# Fitting a helical minibinder to the strands of an ArsR family regulator

How can a helical protein, whose backbone hydrogen bonds are largely spent internally, recognize a surface of β-strands and loops? This site, on an ArsR family transcriptional regulator from Micrococcales, presents nonpolar side chains, exposed backbone and charged arginines close together, each with different chemical demands. The structures and binding changes described here are a computational model's predictions rather than observations.

Target sequence: METPSEAIAALGTFTDRSKRKSSVNFPIEYVKRADGTTPMAGRLFRSNDLRLKLHMTLVMRATKAPHTLPRLTTRYLARLLNVPGDTGPRRLNDAMKWLRKENLIADITLADGKEGTQLLQPDGSGDLWEVKGATRWVGVPLSLWTKGWILQLNGRDLAVLLALLELNGGSKHPQGEMMNGHRKKQYGLADDTWTRATQELEKLGLLRTTTVVWGNEEHELRTRKRYRPVQQKLDDLPDWSVT

Starting binder, 67 residues: MLTLREQNIRELERALEAAGGDPLARKIVTSNLDMIREYPNPTDEEARMAMDEFRKSMAVVDPEGYQ

In silico complex, binder last:
């Protein structure tokens, strides 16, 4: 597949307007729900690659309180997210409608009287995007946008990448953390989703896995993997020939 | 003369030779080699943690070689 140079350039300009320097913070509950209900990232990626990409891109752009954006046309969004063809604006319109229906965004009038978009809490409460307290965030490198990784990853792989970043937050183990079925449920990820996404992320160089074995009492071996996201790989340009 | 990382790579390379045709032992060793090559500047603590877990895994699959 050819490099989407026009979309990458447009993302670069869009990202510069965010005034962010290095990363975008997403609340941990966007990615993981301790009570086992499906987190919003897990809801956004299902059946549609655009919802998660779109929402994350809106969050990236709306840096400062009150976390608003100028009006963005669906043609412009289709260009940013590399959704070519006559159906692109329609698909972005449908994604925007879904975000409004789920109380993730709302239409507003900005201080200058122009139309805009307000980010809302990712829990669907309809509350404004919340100001921070203690550090309870997943940091996503800005290079996800500036290098175009968000265009190359599908929604599944992006959702699992977020889970990997949360899983390894604060980890001191150099090989990364193990995964289990309880934790996958907290991320809203099925076993098949996890398996396919981690295989693709490893192929892309964004993930390394290490095989761990521990003893059995008789004849059973237990084999597991540790999963380490390779965050520095996001600073490289994606290889578009592999997709 | 050798850094701890370089010593660990040598240990993993010797373990790969010793694994012979054992597919599980080879998988443990090669996954650790791949990981350490992608992690060029570990702290000494990180390097020890990785190798401690590697040695425990090898003690399960090759207890005579990893006592």
């Amino acid at each position: 597949m050819e490099t989407p140079s026009e979309a990458i350039a447009a993302l670069g300009t869009f990202t510069d307007r965010s005034k962010r320097k290095s990363s975008v913070n997403f609340p941990i509950e966007y990615v993981k729900r301790a009570d086992g209900t499906t987190p919003m990232a897990g809801r956004l990626f299902r059946s549609n690659d655009l919802r998660l990409k779109l929402h994350m891109t809106l969050v990236m752009r709306a840096t400062k309180a009150p976390h608003t954006l100028p009006r963005l046309t669906t043609r412009y969004l289709a260009r940013l997210l590399n959704v070519p063809g006559d159906t692109g604006p329609r698909r972005l319109n449908d994604a925007m409608k879904w975000l409004r229906k789920e109380n993730l965004i709302a239409d507003i009038t900005l201080a200058d009287g122009k139309e805009g978009t307000q980010l809302l809490q990712p829990d669907g409460s309809g509350d404004l995007w919340e100001v921070k307290g203690a550090t309870r965030w997943v940091g996503v490198p800005l290079s996800l946008w500036t290098k175009g990784w968000i265009l190359q990853l599908n929604g599944r792989d992006l959702a699992v990448l977020l889970a990997l970043l949360e899983l390894n937050g604060g980890s001191k183990h150099p090989q990364g953390e193990m995964m289990n079925g309880h934790r996958k449920k907290q991320y809203g990820l099925a076993d098949d989703t996890w398996t396919r996404a981690t295989q693709e992320l490893e192929k892309l160089g964004l993930l390394r896995t290490t095989t761990v074995v521990w003893g059995n009492e008789e004849h059973e071996l237990r084999t597991r993997k540790r999963y380490r996201p390779v965050q520095q790989k996001l600073d490289d340009l994606p290889d578009w020939s592999v997709t | 003369m050798l850094t701890l990382r370089e010593q660990n790579i040598r240990e993993l390379e010797r373990a790969l030779e010793a694994a012979g045709g054992d597919p599980l032992a080879r998988k443990i060793v090669t996954s650790n080699l791949d990981m350490i090559r992608e992690y060029p500047n570990p702290t000494d603590e990180e390097a020890r943690m990785a190798m401690d877990e590697f040695r425990k895994s090898m003690a399960v699959v090759d207890p005579e070689g990893y006592q």

The binder's second and third helices face the target's strand residues Arg208 to Trp214, Arg226 and Arg228, and its His173–Gln175 loop. Each round is compared with the parent sequence, the best design up to that point.

## Round 1: Leu24Ile

Leu24Ile makes a poorer predicted binder. In the second helix, Leu24 rests against the target's Val213. Isoleucine branches nearer the backbone, which may spoil that fit, but the variant yields no reliable pose to inspect. Leucine stays.

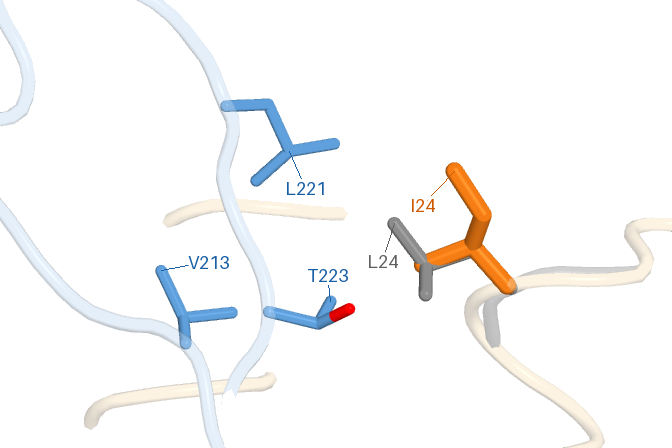
Leu24Ile near Val213, Leu221 and Thr223, with the old side chain gray, the new one orange and target residues blue. Here and below, any dashes link polar atoms that lie close in one sampled model; only those that persist from model to model count as bonds in the text.

## Round 2: Ser57Ala

Ser57Ala ranks far worse. From the third helix, Ser57 hydrogen-bonds to the backbone of the target's Val213. Alanine lacks the necessary hydroxyl, a plausible cause, although the model cannot place this variant with confidence. Serine is retained.

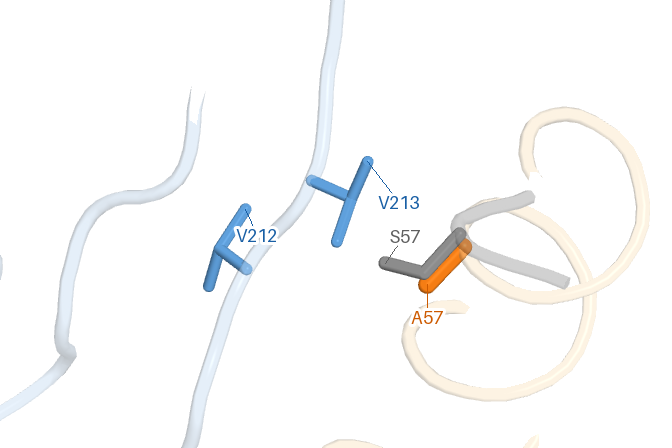
Ser57Ala beside the target's Val212 and Val213.

## Round 3: Glu46Pro

Glu46Pro is predicted to diminish binding sharply and is discarded. Glu46, in the third helix, lies against the target's Pro174. Proline restricts the backbone and lacks an amide hydrogen, so it may distort the helix; no dependable pose emerges to confirm this.

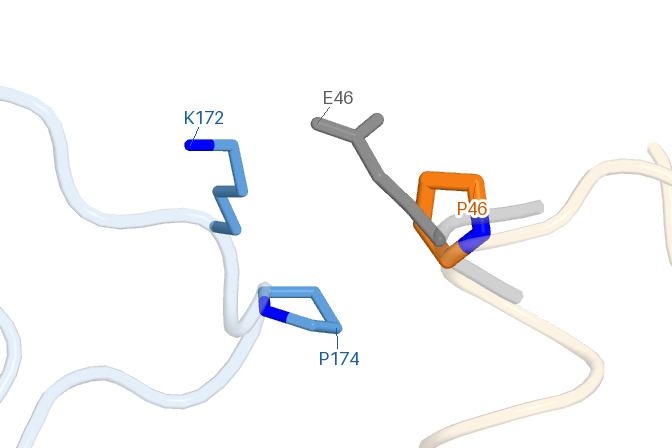
Glu46Pro with the target's Lys172 and Pro174.

## Round 4: Met49Asp and Val60Tyr

Together, Met49Asp and Val60Tyr score below the parent sequence, and neither is kept. In the third helix, Met49 touches the target's His173 and Pro174, while Val60 meets Val213 and Trp214. Either the new charge or the bulky ring could disturb packing, but the paired changes and uncertain pose leave the cause unresolved.

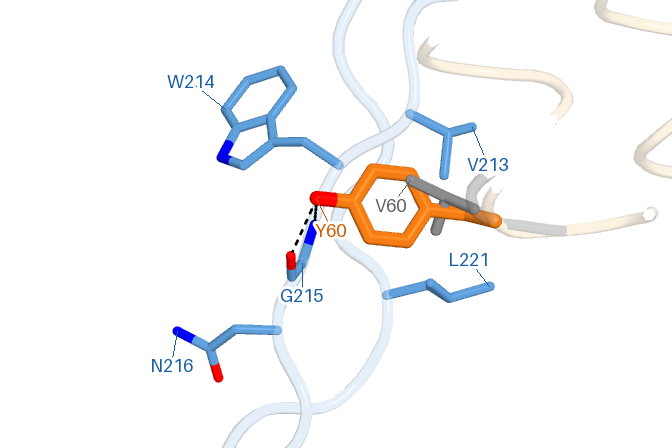
Val60Tyr near the target's Val213, Trp214 and Leu221.

## Round 5: Ile28Val

Ile28Val ranks better and enters the parent sequence. In the second helix, isoleucine contacts the target's Thr211 and Val213; valine keeps only Thr211. Elsewhere, binder residues Lys27, Tyr39 and Ser57 gain packing against Thr211, Arg228 and Val213, respectively. Removing a methyl group may let the whole binder settle more closely.

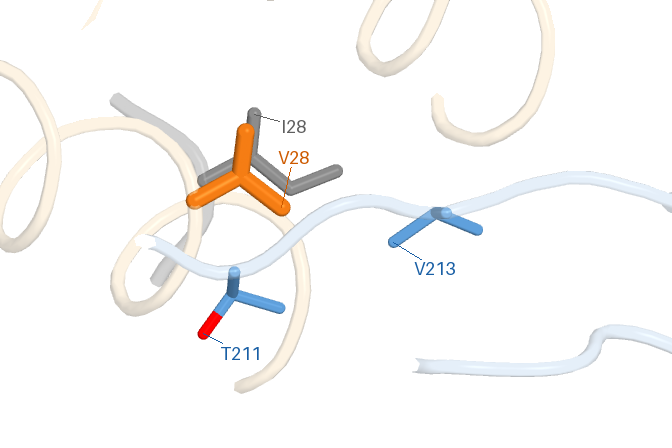
Ile28Val facing the target's Thr211 and Val213.

## Round 6: Glu38Asp

Glu38Asp is computed to be favorable and is carried forward. Both acids, at the end of the second helix, pack against the target's Arg208 and form a salt bridge with it. The residue's backbone keeps a hydrogen bond to Gln232 but loses one to Arg228. The contacts show no obvious gain, though a shorter side chain may sacrifice less flexibility when paired.

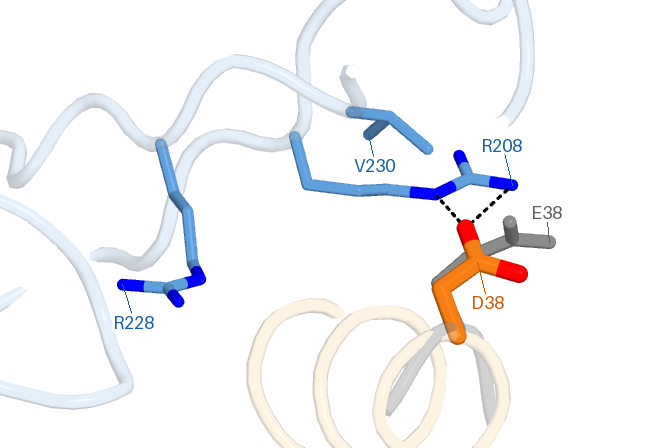
Glu38Asp with the target's Arg208, Arg228 and Val230.

## Round 7: Asp38Gly

Asp38Gly gives a much poorer predicted binder. A backbone hydrogen bond to the target's Arg208 replaces the salt bridge, packing and Gln232 bond, and the binder's Ala50 loses contact with Gln175. Alongside round 6, this suggests that the negative charge matters here. Aspartate remains.

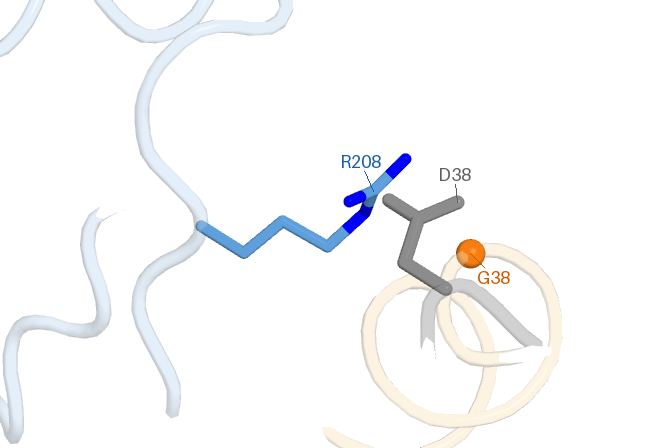
Asp38Gly opposite the target's Arg208.

## Round 8: Lys56Gln

Lys56Gln ranks about level with the parent sequence and is not adopted. Either side chain only grazes the target's Val213 from the third helix, consistent with a peripheral position. The binder's Met35 gains contacts with Arg208, Thr209 and Arg228, without apparent benefit.

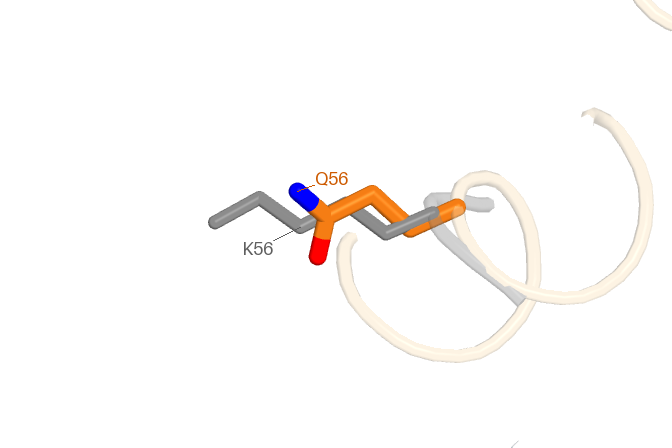
Lys56Gln, with no target residue near enough to be drawn.

## Round 9: Met35Gly

Met35Gly is predicted to boost binding and is kept. Methionine leans on the target's Gln175 from the second helix; glycine instead makes a backbone hydrogen bond to Arg228. The binder's Asn32 trades its Gln175 hydrogen bond for packing on Thr210, while Met49 and Ala50 lose packing on Pro174 and Gln175, respectively. Glycine usually destabilizes helices, but here the space it frees may give the arginine access to the backbone.

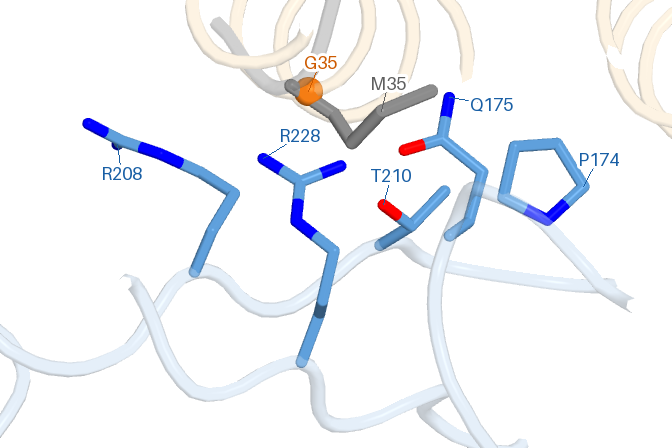
Met35Gly among the target's Gln175, Arg208, Thr210 and Arg228.

## Round 10: Tyr39Met and Ala50Ile

The combination of Tyr39Met and Ala50Ile scores above the parent sequence, and both are carried forward. In the binder's connecting loop, methionine preserves tyrosine's contacts with the target's Pro174 and Arg228. In the third helix, isoleucine packs against Pro174 and Gln175, which alanine scarcely reaches. The binder's Met49 regains Pro174 and Glu53 meets His173, while Asn32 leaves Thr210. Fuller coverage of the target loop may explain the gain, but neither change can be credited alone.

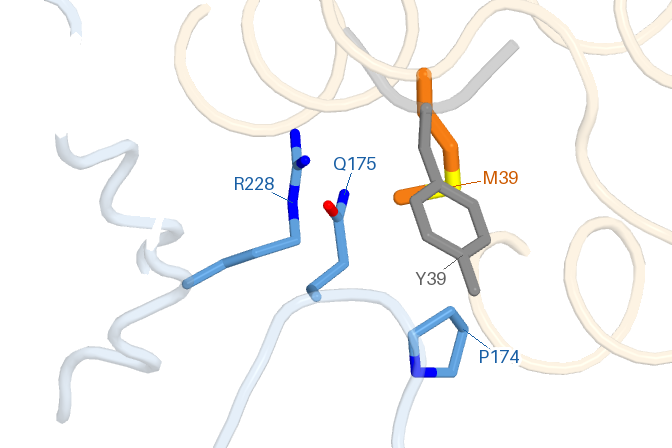
Tyr39Met near the target's Pro174, Gln175 and Arg228.

## Round 11: Ser31His

Ser31His is computed to be unfavorable. Serine, in the second helix, touches the target's Thr210 and hydrogen-bonds to the Thr211 backbone. Histidine keeps both interactions, adding packing on Thr209 and another hydrogen bond to Thr211. These contacts do not explain the decline; accommodating or desolvating the ring may cost more than it returns. Serine stays.

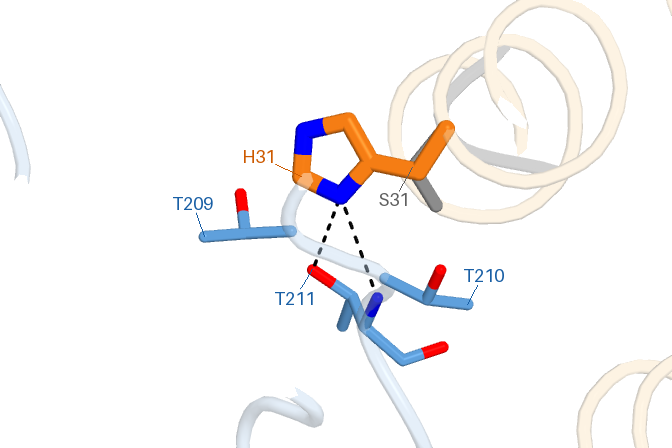
Ser31His against the target's Thr209, Thr210 and Thr211.

## Round 12: Val60Ile

Val60Ile leaves predicted binding essentially unchanged. Both side chains nestle against the target's Val213, Trp214 and Leu221, so this nonpolar patch seems to tolerate an extra methyl group without rewarding it. The parent sequence keeps valine.

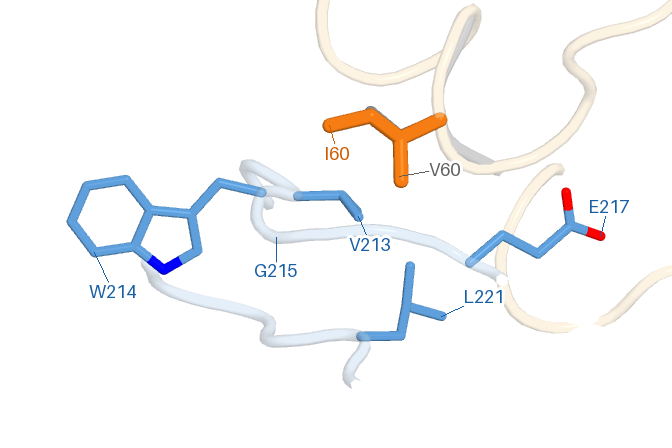
Val60Ile beside the target's Val213, Trp214 and Leu221.

## Round 13: Gly35Glu

Gly35Glu scores far below the parent sequence. Glutamate replaces glycine's backbone hydrogen bond to the target's Arg228 with a salt bridge and packs against Gln175, Arg208 and Arg228, while the binder's Glu53 loses its packing on His173. Since glycine outranks both methionine and glutamate, room for a close approach probably matters more here than charge pairing. Glycine is retained.

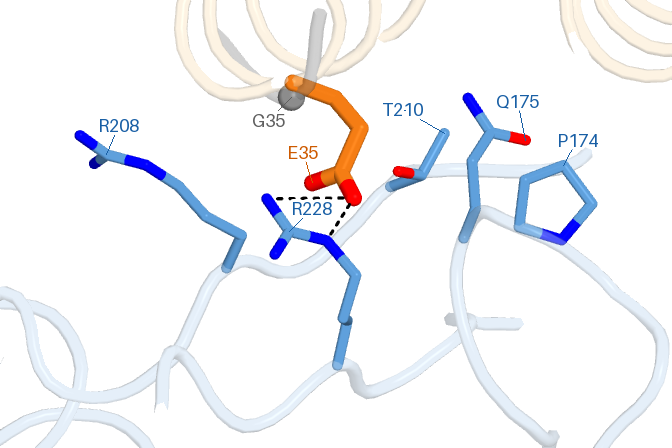
Gly35Glu among the target's Gln175, Arg208 and Arg228.

## Round 14: Val61Asp

Val61Asp ranks worse and is dropped. Valine, late in the third helix, covers part of the target's Val213; aspartate loses that contact and only brushes Leu221. A strongly hydrated carboxylate is likely a poor partner for these hydrocarbon side chains.

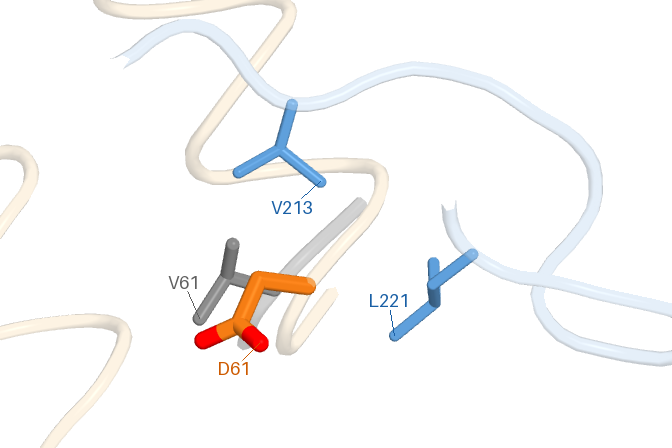
Val61Asp near the target's Val213 and Leu221.

## Round 15: Ser57Ala

Ser57Ala, now in the updated parent sequence, is again a poorer predicted binder, by less than in round 2. Serine both packs against the target's Val213 and hydrogen-bonds to its backbone, whereas alanine makes only marginal contact. The two results point to a role for the hydroxyl, and serine remains.

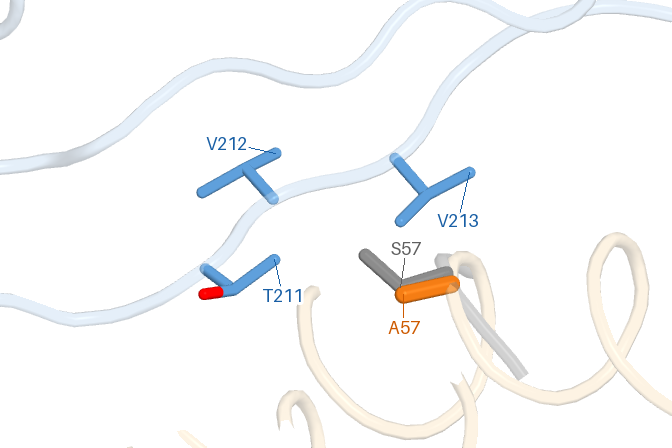
Ser57Ala alongside the target's Thr211, Val212 and Val213.

## Round 16: Asp34Glu

Asp34Glu scores about the same as the parent sequence and is not adopted. In the second helix, aspartate rests against the target's Arg208, while the longer glutamate forms a salt bridge with it. Because the binder's Asp38 already pairs with this arginine, another acid may add little.

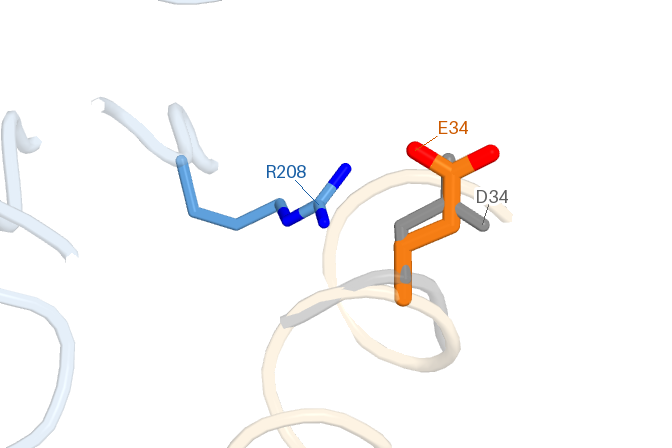
Asp34Glu next to the target's Arg208.

## What the predictions favor

The best design dates from round 10 and carries Ile28Val, Met35Gly, Glu38Asp, Tyr39Met and Ala50Ile. It ranks far better than the starting binder, with a confidently predicted interface.

Final binder: MLTLREQNIRELERALEAAGGDPLARKVVTSNLDGIRDMPNPTDEEARMIMDEFRKSMAVVDPEGYQ

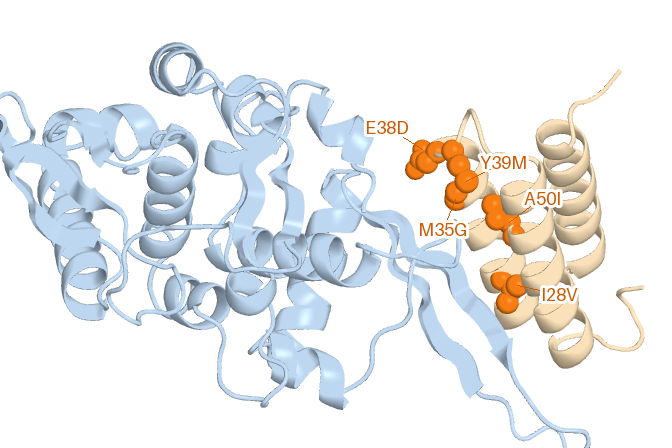
The final complex, with the target pale blue, the binder pale orange and side chains that differ from the start as orange spheres.

Along the target's Thr210–Trp214 strand, the predictions favor small hydroxyl side chains at binder positions 31 and 57, bonded to the backbone of Thr211 and Val213. Modest nonpolar residues surround them: leucine at 24, valine at 28 and 61, and valine or isoleucine at 60.

At the target's arginines, they favor a short acid at binder position 38 for Arg208 and glycine at 35, leaving the backbone open to Arg228. The binder's Glu53 pairs with Arg226, though it is never varied. Met39, Met49 and Ile50 cover the target's Pro174 loop, their individual contributions unresolved.

The predictions argue against long side chains at binder position 35, histidine at 31, isoleucine at 24, proline at 46, aspartate at 61, and loss of the acid at 38 or the hydroxyl at 57. On this surface, close fit appears to count for more than added contacts.